Student: What chemical problem does this site on phosphopantetheine adenylyltransferase from Clostridium perfringens pose?

Tutor: A binder must cover greasy leucine, methionine and tyrosine side chains while accommodating the charges and backbone polar groups around them. All structures and binding effects here are computed predictions, not measurements.

Student: The target sequence is: MRVGVYPGSFDPITKGHLDLIERAASKFDKVIVAVLININKKGMFSIEERVNLIEKCVAKYNNVEVKSFNGLLIDFVRKEKADVIIKGLRSVTDFEYEFQMALMNRELANEVETVFMVTSPNYSYISSSAIKQVASFNGEIKNFVPKEIVEDLEERISSLRGEG

The starting minibinder is: MSLEELEEKIEKIIKEAKEKGEVDPEKVAEELAKLVEENPEHRKSAVVFIFRQFKENGLSKEFLKEFLLRIEIIFLEES

How does a mutant with K65R, L68V and S79E fare?

Tutor: Mutated residues are always the binder's, and the partners they touch are the target's. Lys65 lies against Leu72 and Leu108, Leu68 against Leu72, Met101, Met104 and Asn105, and Ser79's backbone hydrogen-bonds to His17. The mutant is expected to be a stronger binder and becomes the working design. Arg65 adds a salt bridge to Asp75, Val68 meets Leu72, Met104 and Leu108, and Glu79 pairs with Lys87 and bonds to Ser128's backbone. The new charge pairs may help, though no mutation is isolated.

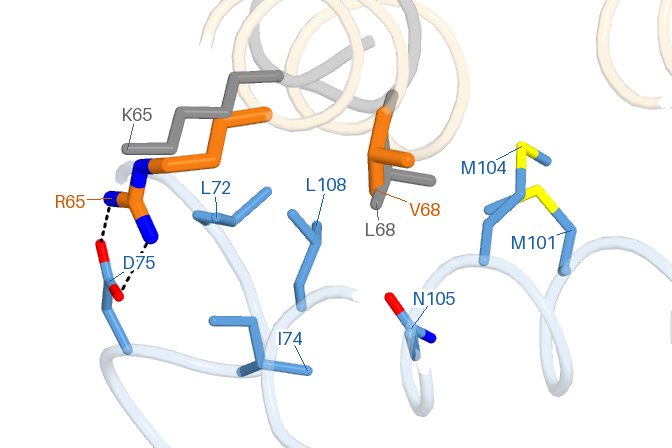
L68V and K65R near the target's Leu72, Asp75, Met104 and Leu108, with old side chains gray, new ones orange and target residues blue. Throughout, dashed lines are the polar contacts of just the one model drawn; the text counts only contacts that most of the models share.

Student: What about L76M alone?

Tutor: Leu76 rests on Pro7 and Leu36. The score is essentially level, so the working design keeps leucine. Methionine holds both contacts, adds Gly8 and bonds through its backbone to Ser9. Either flexible or branched hydrophobic packing seems acceptable here.

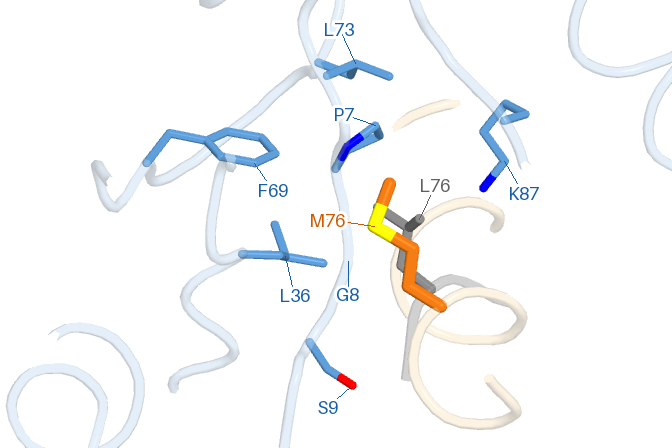
L76M beside the target's Pro7, Gly8, Ser9 and Leu36.

Student: And L64I, I73P and F75M?

Tutor: Leu64 touches Met104, Glu107 and Leu108, Ile73 touches Asn38, and Phe75 lies on Tyr97. This mutant is superior by the score, and all three mutations carry forward. Ile64 retains Met104 and Leu108, Pro73 reaches Leu36 as well as Asn38, and Met75 stays on Tyr97. Proline usually strains a helix, but its compact ring may suit this spot; the credit cannot be divided.

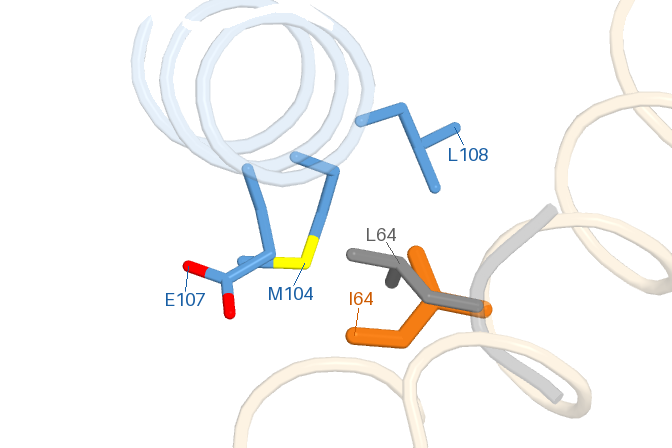
L64I with the target's Met104, Glu107 and Leu108.

Student: What happens with K44E, P73R and E78G?

Tutor: Lys44 forms a salt bridge with Asp94 and lies along Tyr97, near Arg90. Pro73 touches Leu36 and Asn38, and Glu78's backbone bonds to Ser129. A much weaker binder is expected. Glu44 puts a negative charge beside Asp94, Arg73 loses Asn38, and Gly78 bonds to Ser9 instead. The binder's Glu79 also loses Lys87. Turning attraction into repulsion probably contributes.

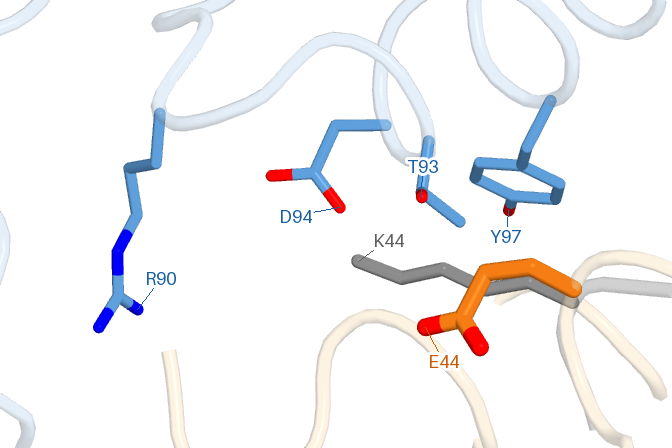
K44E among the target's Arg90, Thr93, Asp94 and Tyr97.

Student: How about K44G, L69A and E78K?

Tutor: Lys44 and Glu78 hold Asp94 and Ser129 as before, while Leu69 covers Gly71 and Leu72. By the score, this is far inferior. Gly44 hardly reaches Tyr97, Ala69 keeps only Leu72, and Lys78 just grazes Arg90 and Ser127. Losing packing and polar contacts together is the likely cost.

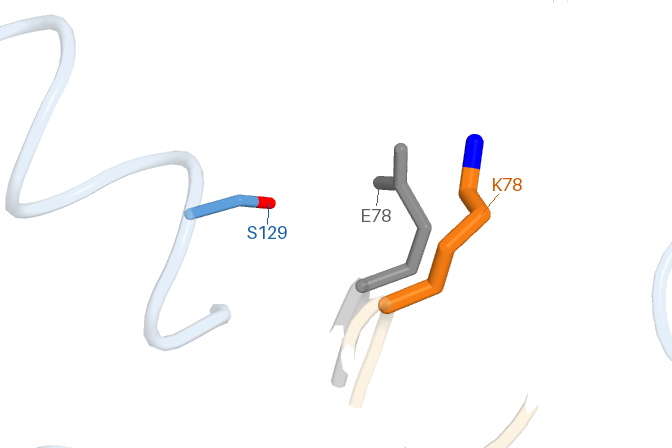
E78K and the target's Ser129.

Student: What do F51W, P73Q and M75Y do?

Tutor: Phe51 sits on Gln100, Met101 and Met104, Pro73 on Leu36 and Asn38, and Met75 on Tyr97. The mutant is expected to bind much more weakly. Trp51 shifts to Leu103, Met104 and Glu107, Gln73 loses Asn38, and Tyr75 remains on Tyr97. The binder's Val48 leaves Tyr97, so the added bulk may disturb how the helices meet.

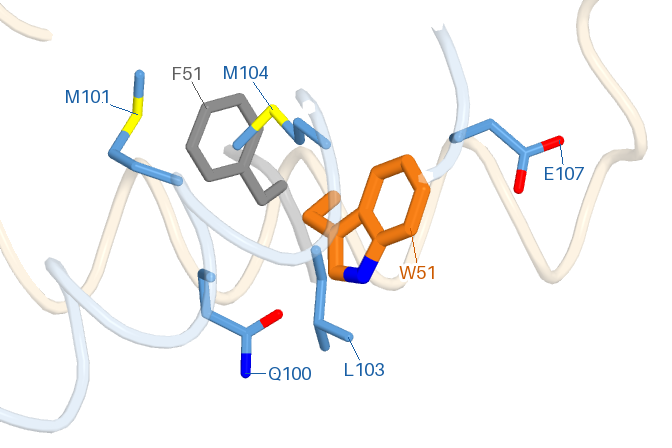
F51W against the target's Gln100, Met101, Leu103, Met104 and Glu107.

Student: And K61N, E72F and E77Y?

Tutor: Lys61 bonds to Glu107's backbone. Glu72 touches Leu72 and Leu73 and bonds to the latter's backbone, while Glu77 sits near the like-charged Asp11. The result is inferior by the score. Asn61 touches Leu108, Phe72 meets Pro7 and Leu73, and Tyr77 makes only glancing contacts. The new packing apparently fails to repay the lost hydrogen bonds.

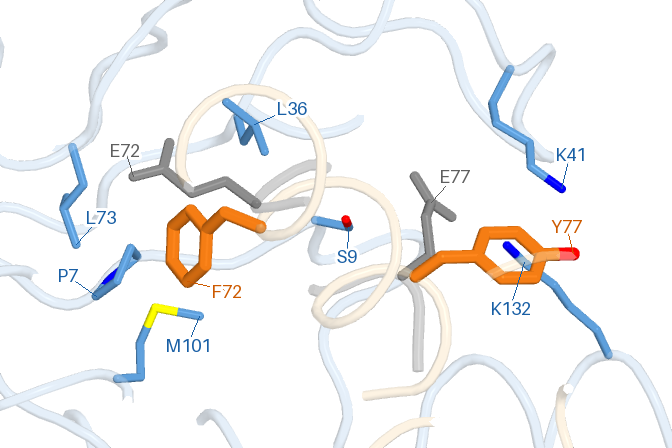
E72F and E77Y near the target's Pro7, Ser9, Lys41 and Leu73.

Student: What about K44L, L69E and E78D?

Tutor: The old residues pair with Asp94, cover Gly71 and Leu72, and bond to Ser129, respectively. Expect a far weaker binder. Leu44 keeps Tyr97 but cannot form the salt bridge, Glu69 brings a charge onto leucine's former partners, and Asp78 still bonds to Ser129. Greasy contact alone may be insufficient at 44, though a poorly solvated Glu69 could also be responsible.

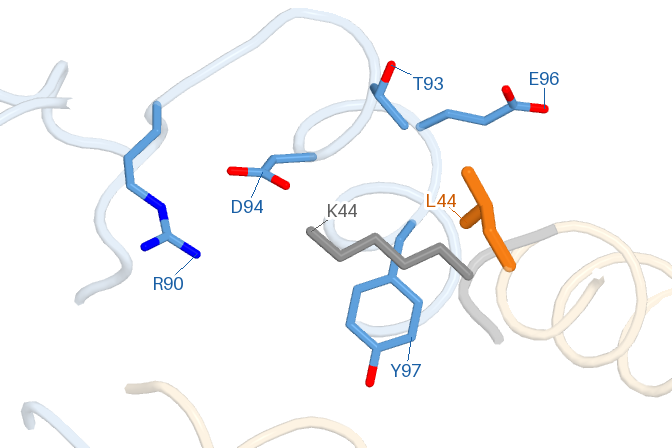
K44L near the target's Arg90, Asp94 and Tyr97.

Student: How do F51L, K61S and E78D fare?

Tutor: Phe51 touches Gln100, Met101 and Met104, Lys61 bonds to Glu107, and Glu78 to Ser129. This mutant is expected to be a weaker binder. Leu51 gives up Met101, Ser61 only brushes Leu108, and Asp78 scarcely reaches Arg90 or Ser129. The two missing hydrogen bonds offer a plausible reason.

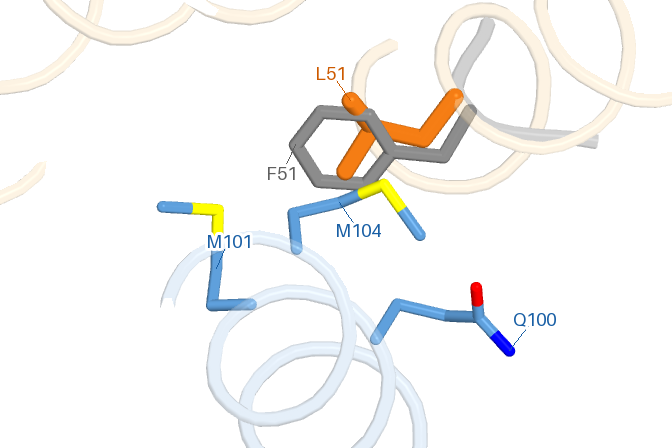
F51L beside the target's Gln100, Met101 and Met104.

Student: And K61N with E72A and P73F?

Tutor: Lys61 and Glu72 bond to the backbones of Glu107 and Leu73, and Pro73 lies on Leu36 and Asn38. The score marks this as greatly inferior. Asn61 preserves its bond and Phe73 keeps both partners, but Ala72 loses Leu72 and Leu73, merely skimming Leu36. That points toward position 72, although a bulky ring at 73 may also hurt.

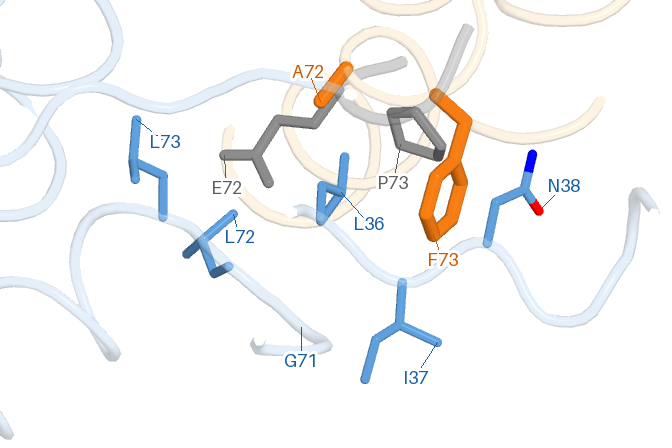
P73F and E72A near the target's Leu36, Asn38, Leu72 and Leu73.

Student: What follows from V47I, K61Y and E79S?

Tutor: Val47 touches Tyr97 and Lys61 bonds to Glu107. Glu79 pairs with Lys87, sits near Glu98, and bonds through its backbone to His17 and Ser128. Weaker binding is expected. Ile47 stays on Tyr97, and Tyr61 moves to Leu108. Ser79 keeps His17 but loses Ser128 and trades the salt bridge for a hydrogen bond, perhaps loosening the binder's tail.

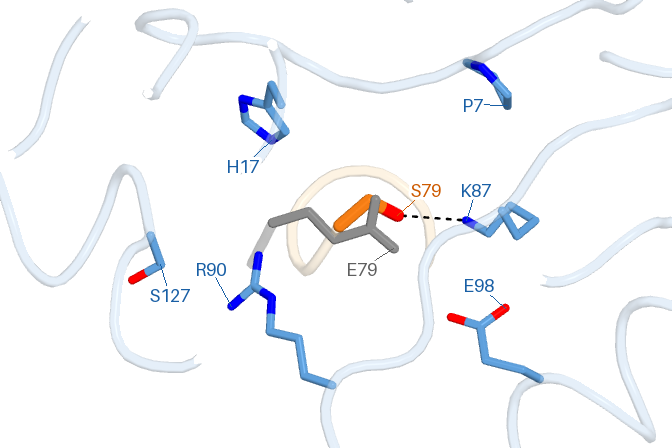
E79S among the target's His17, Lys87 and Glu98.

Student: What about F51L, V68L and E72Q?

Tutor: Phe51 covers Gln100, Met101 and Met104, Val68 touches Leu72 and Leu108, and Glu72 bonds to Leu73's backbone. Expected binding is about unchanged, and the working design stands. Leu51 releases Met101, while Leu68 moves onto it. Gln72 bonds to the backbones of both Gly71 and Leu73, suggesting that hydrogen bonding matters more than charge there.

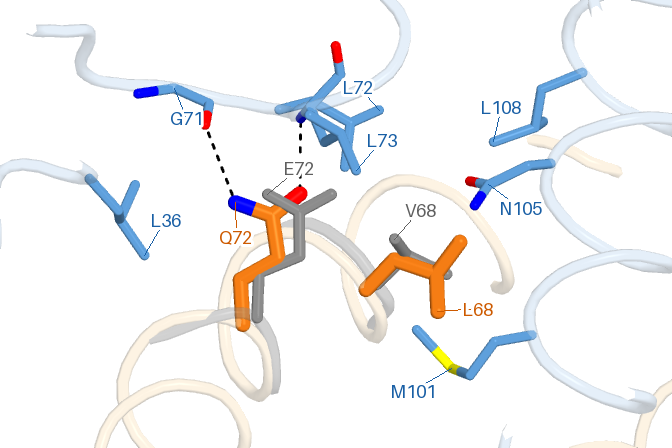
E72Q and V68L near the target's Gly71, Leu72, Leu73 and Met101.

Student: And I64V, M75L and E79S?

Tutor: Ile64 rests on Met104 and Leu108, Met75 on Tyr97, and Glu79 holds Lys87, His17 and Ser128. The mutant comes out inferior by the score. Val64 keeps its partners and Leu75 adds Met101, but Ser79 retains only His17. The binder's Leu76 and Glu78 also lose bonds to Ser9 and Ser129, again implicating the tail.

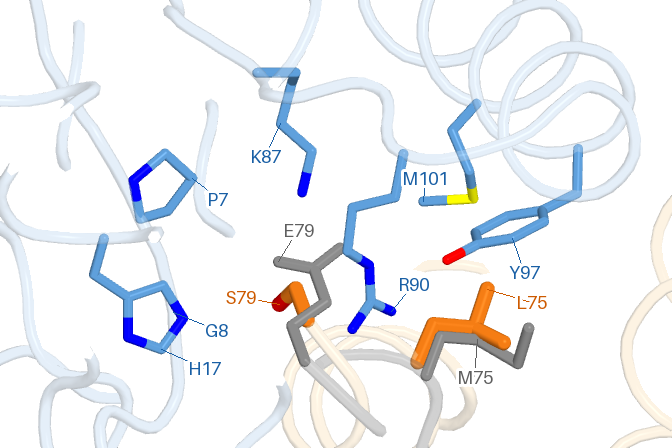
E79S and M75L near the target's His17, Lys87, Tyr97 and Met101.

Student: What does F51G do alone?

Tutor: It removes the ring lying on Gln100, Met101 and Met104. The mutant is expected to be a stronger binder and becomes the working design. Gly51 makes almost no contact, but the binder's Lys44, Ile64 and Phe67 gain Thr93, Glu107 and Met104, respectively, while its Val48 loses Gln100 and its Lys61 loses Glu107. Clearing this space may let neighbors settle, though the contacts do not fully explain the gain.

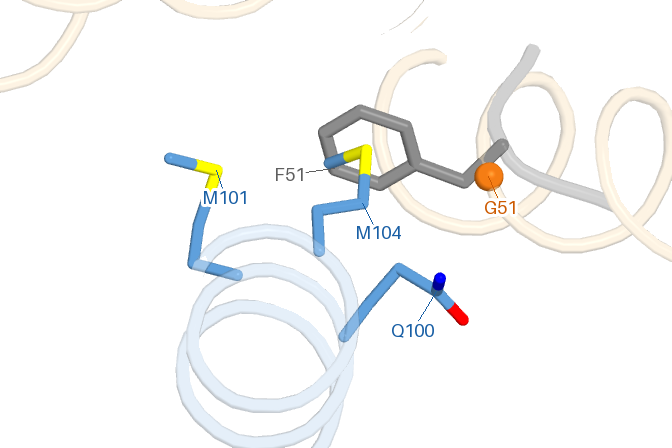
F51G opposite the target's Gln100, Met101 and Met104.

Student: How about P73V, M75L and E77R?

Tutor: Pro73 touches Leu36 and Asn38, Met75 touches Tyr97, and Glu77 now forms a salt bridge with Lys41. This one is inferior by the score. Val73 loses Leu36, Leu75 adds Met101, and Arg77 sets a positive charge beside Lys41. That repulsion is a likely contributor.

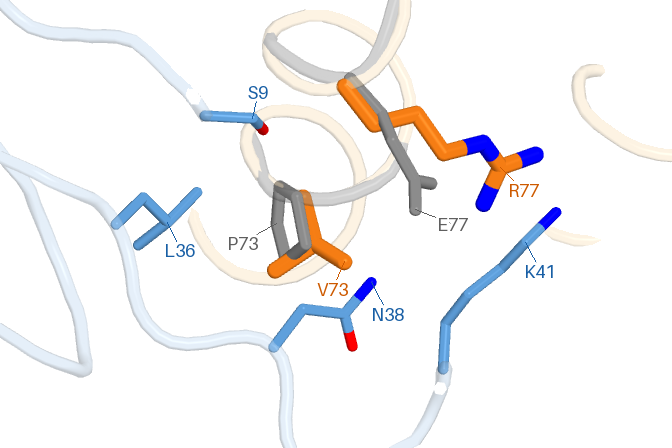
E77R and P73V near the target's Leu36, Asn38 and Lys41.

Student: Which design is best overall?

Tutor: The working design, carrying F51G, L64I, K65R, L68V, I73P, F75M and S79E, is expected to be a far stronger binder than the start, with a confidently predicted interface. Its sequence is: MSLEELEEKIEKIIKEAKEKGEVDPEKVAEELAKLVEENPEHRKSAVVFIGRQFKENGLSKEFIREFVLRIEPIMLEEE

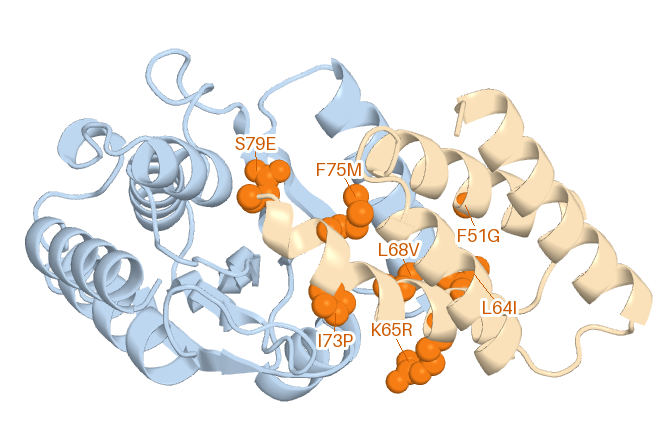
The final complex, with the target pale blue, the binder pale orange and side chains that differ from the start as orange spheres.

Student: So what does this target want?

Tutor: The predictions favor hydrophobic side chains at binder positions 64, 67, 68 and 69 over the target's Leu72, Met104 and Leu108, methionine at 75 against Tyr97, and leucine or methionine at 76 against Pro7 and Leu36. They favor proline at 73 and glycine at 51.

Around that core, they favor the binder's Lys44, Arg65 and Glu77 opposite the target's Asp94, Asp75 and Lys41, and glutamate or glutamine at 72 to bond with Leu73's backbone. Glutamate is also preferred at binder positions 78 and 79, although the salt bridge from 79 to Lys87 is absent in the final model.

They disfavor like charges facing Asp94 or Lys41, large rings at 51, and giving up hydrogen bonding at 72. Most of these preferences come from combined mutations, so only the gain from Gly51 and the tolerance at 76 stand on their own.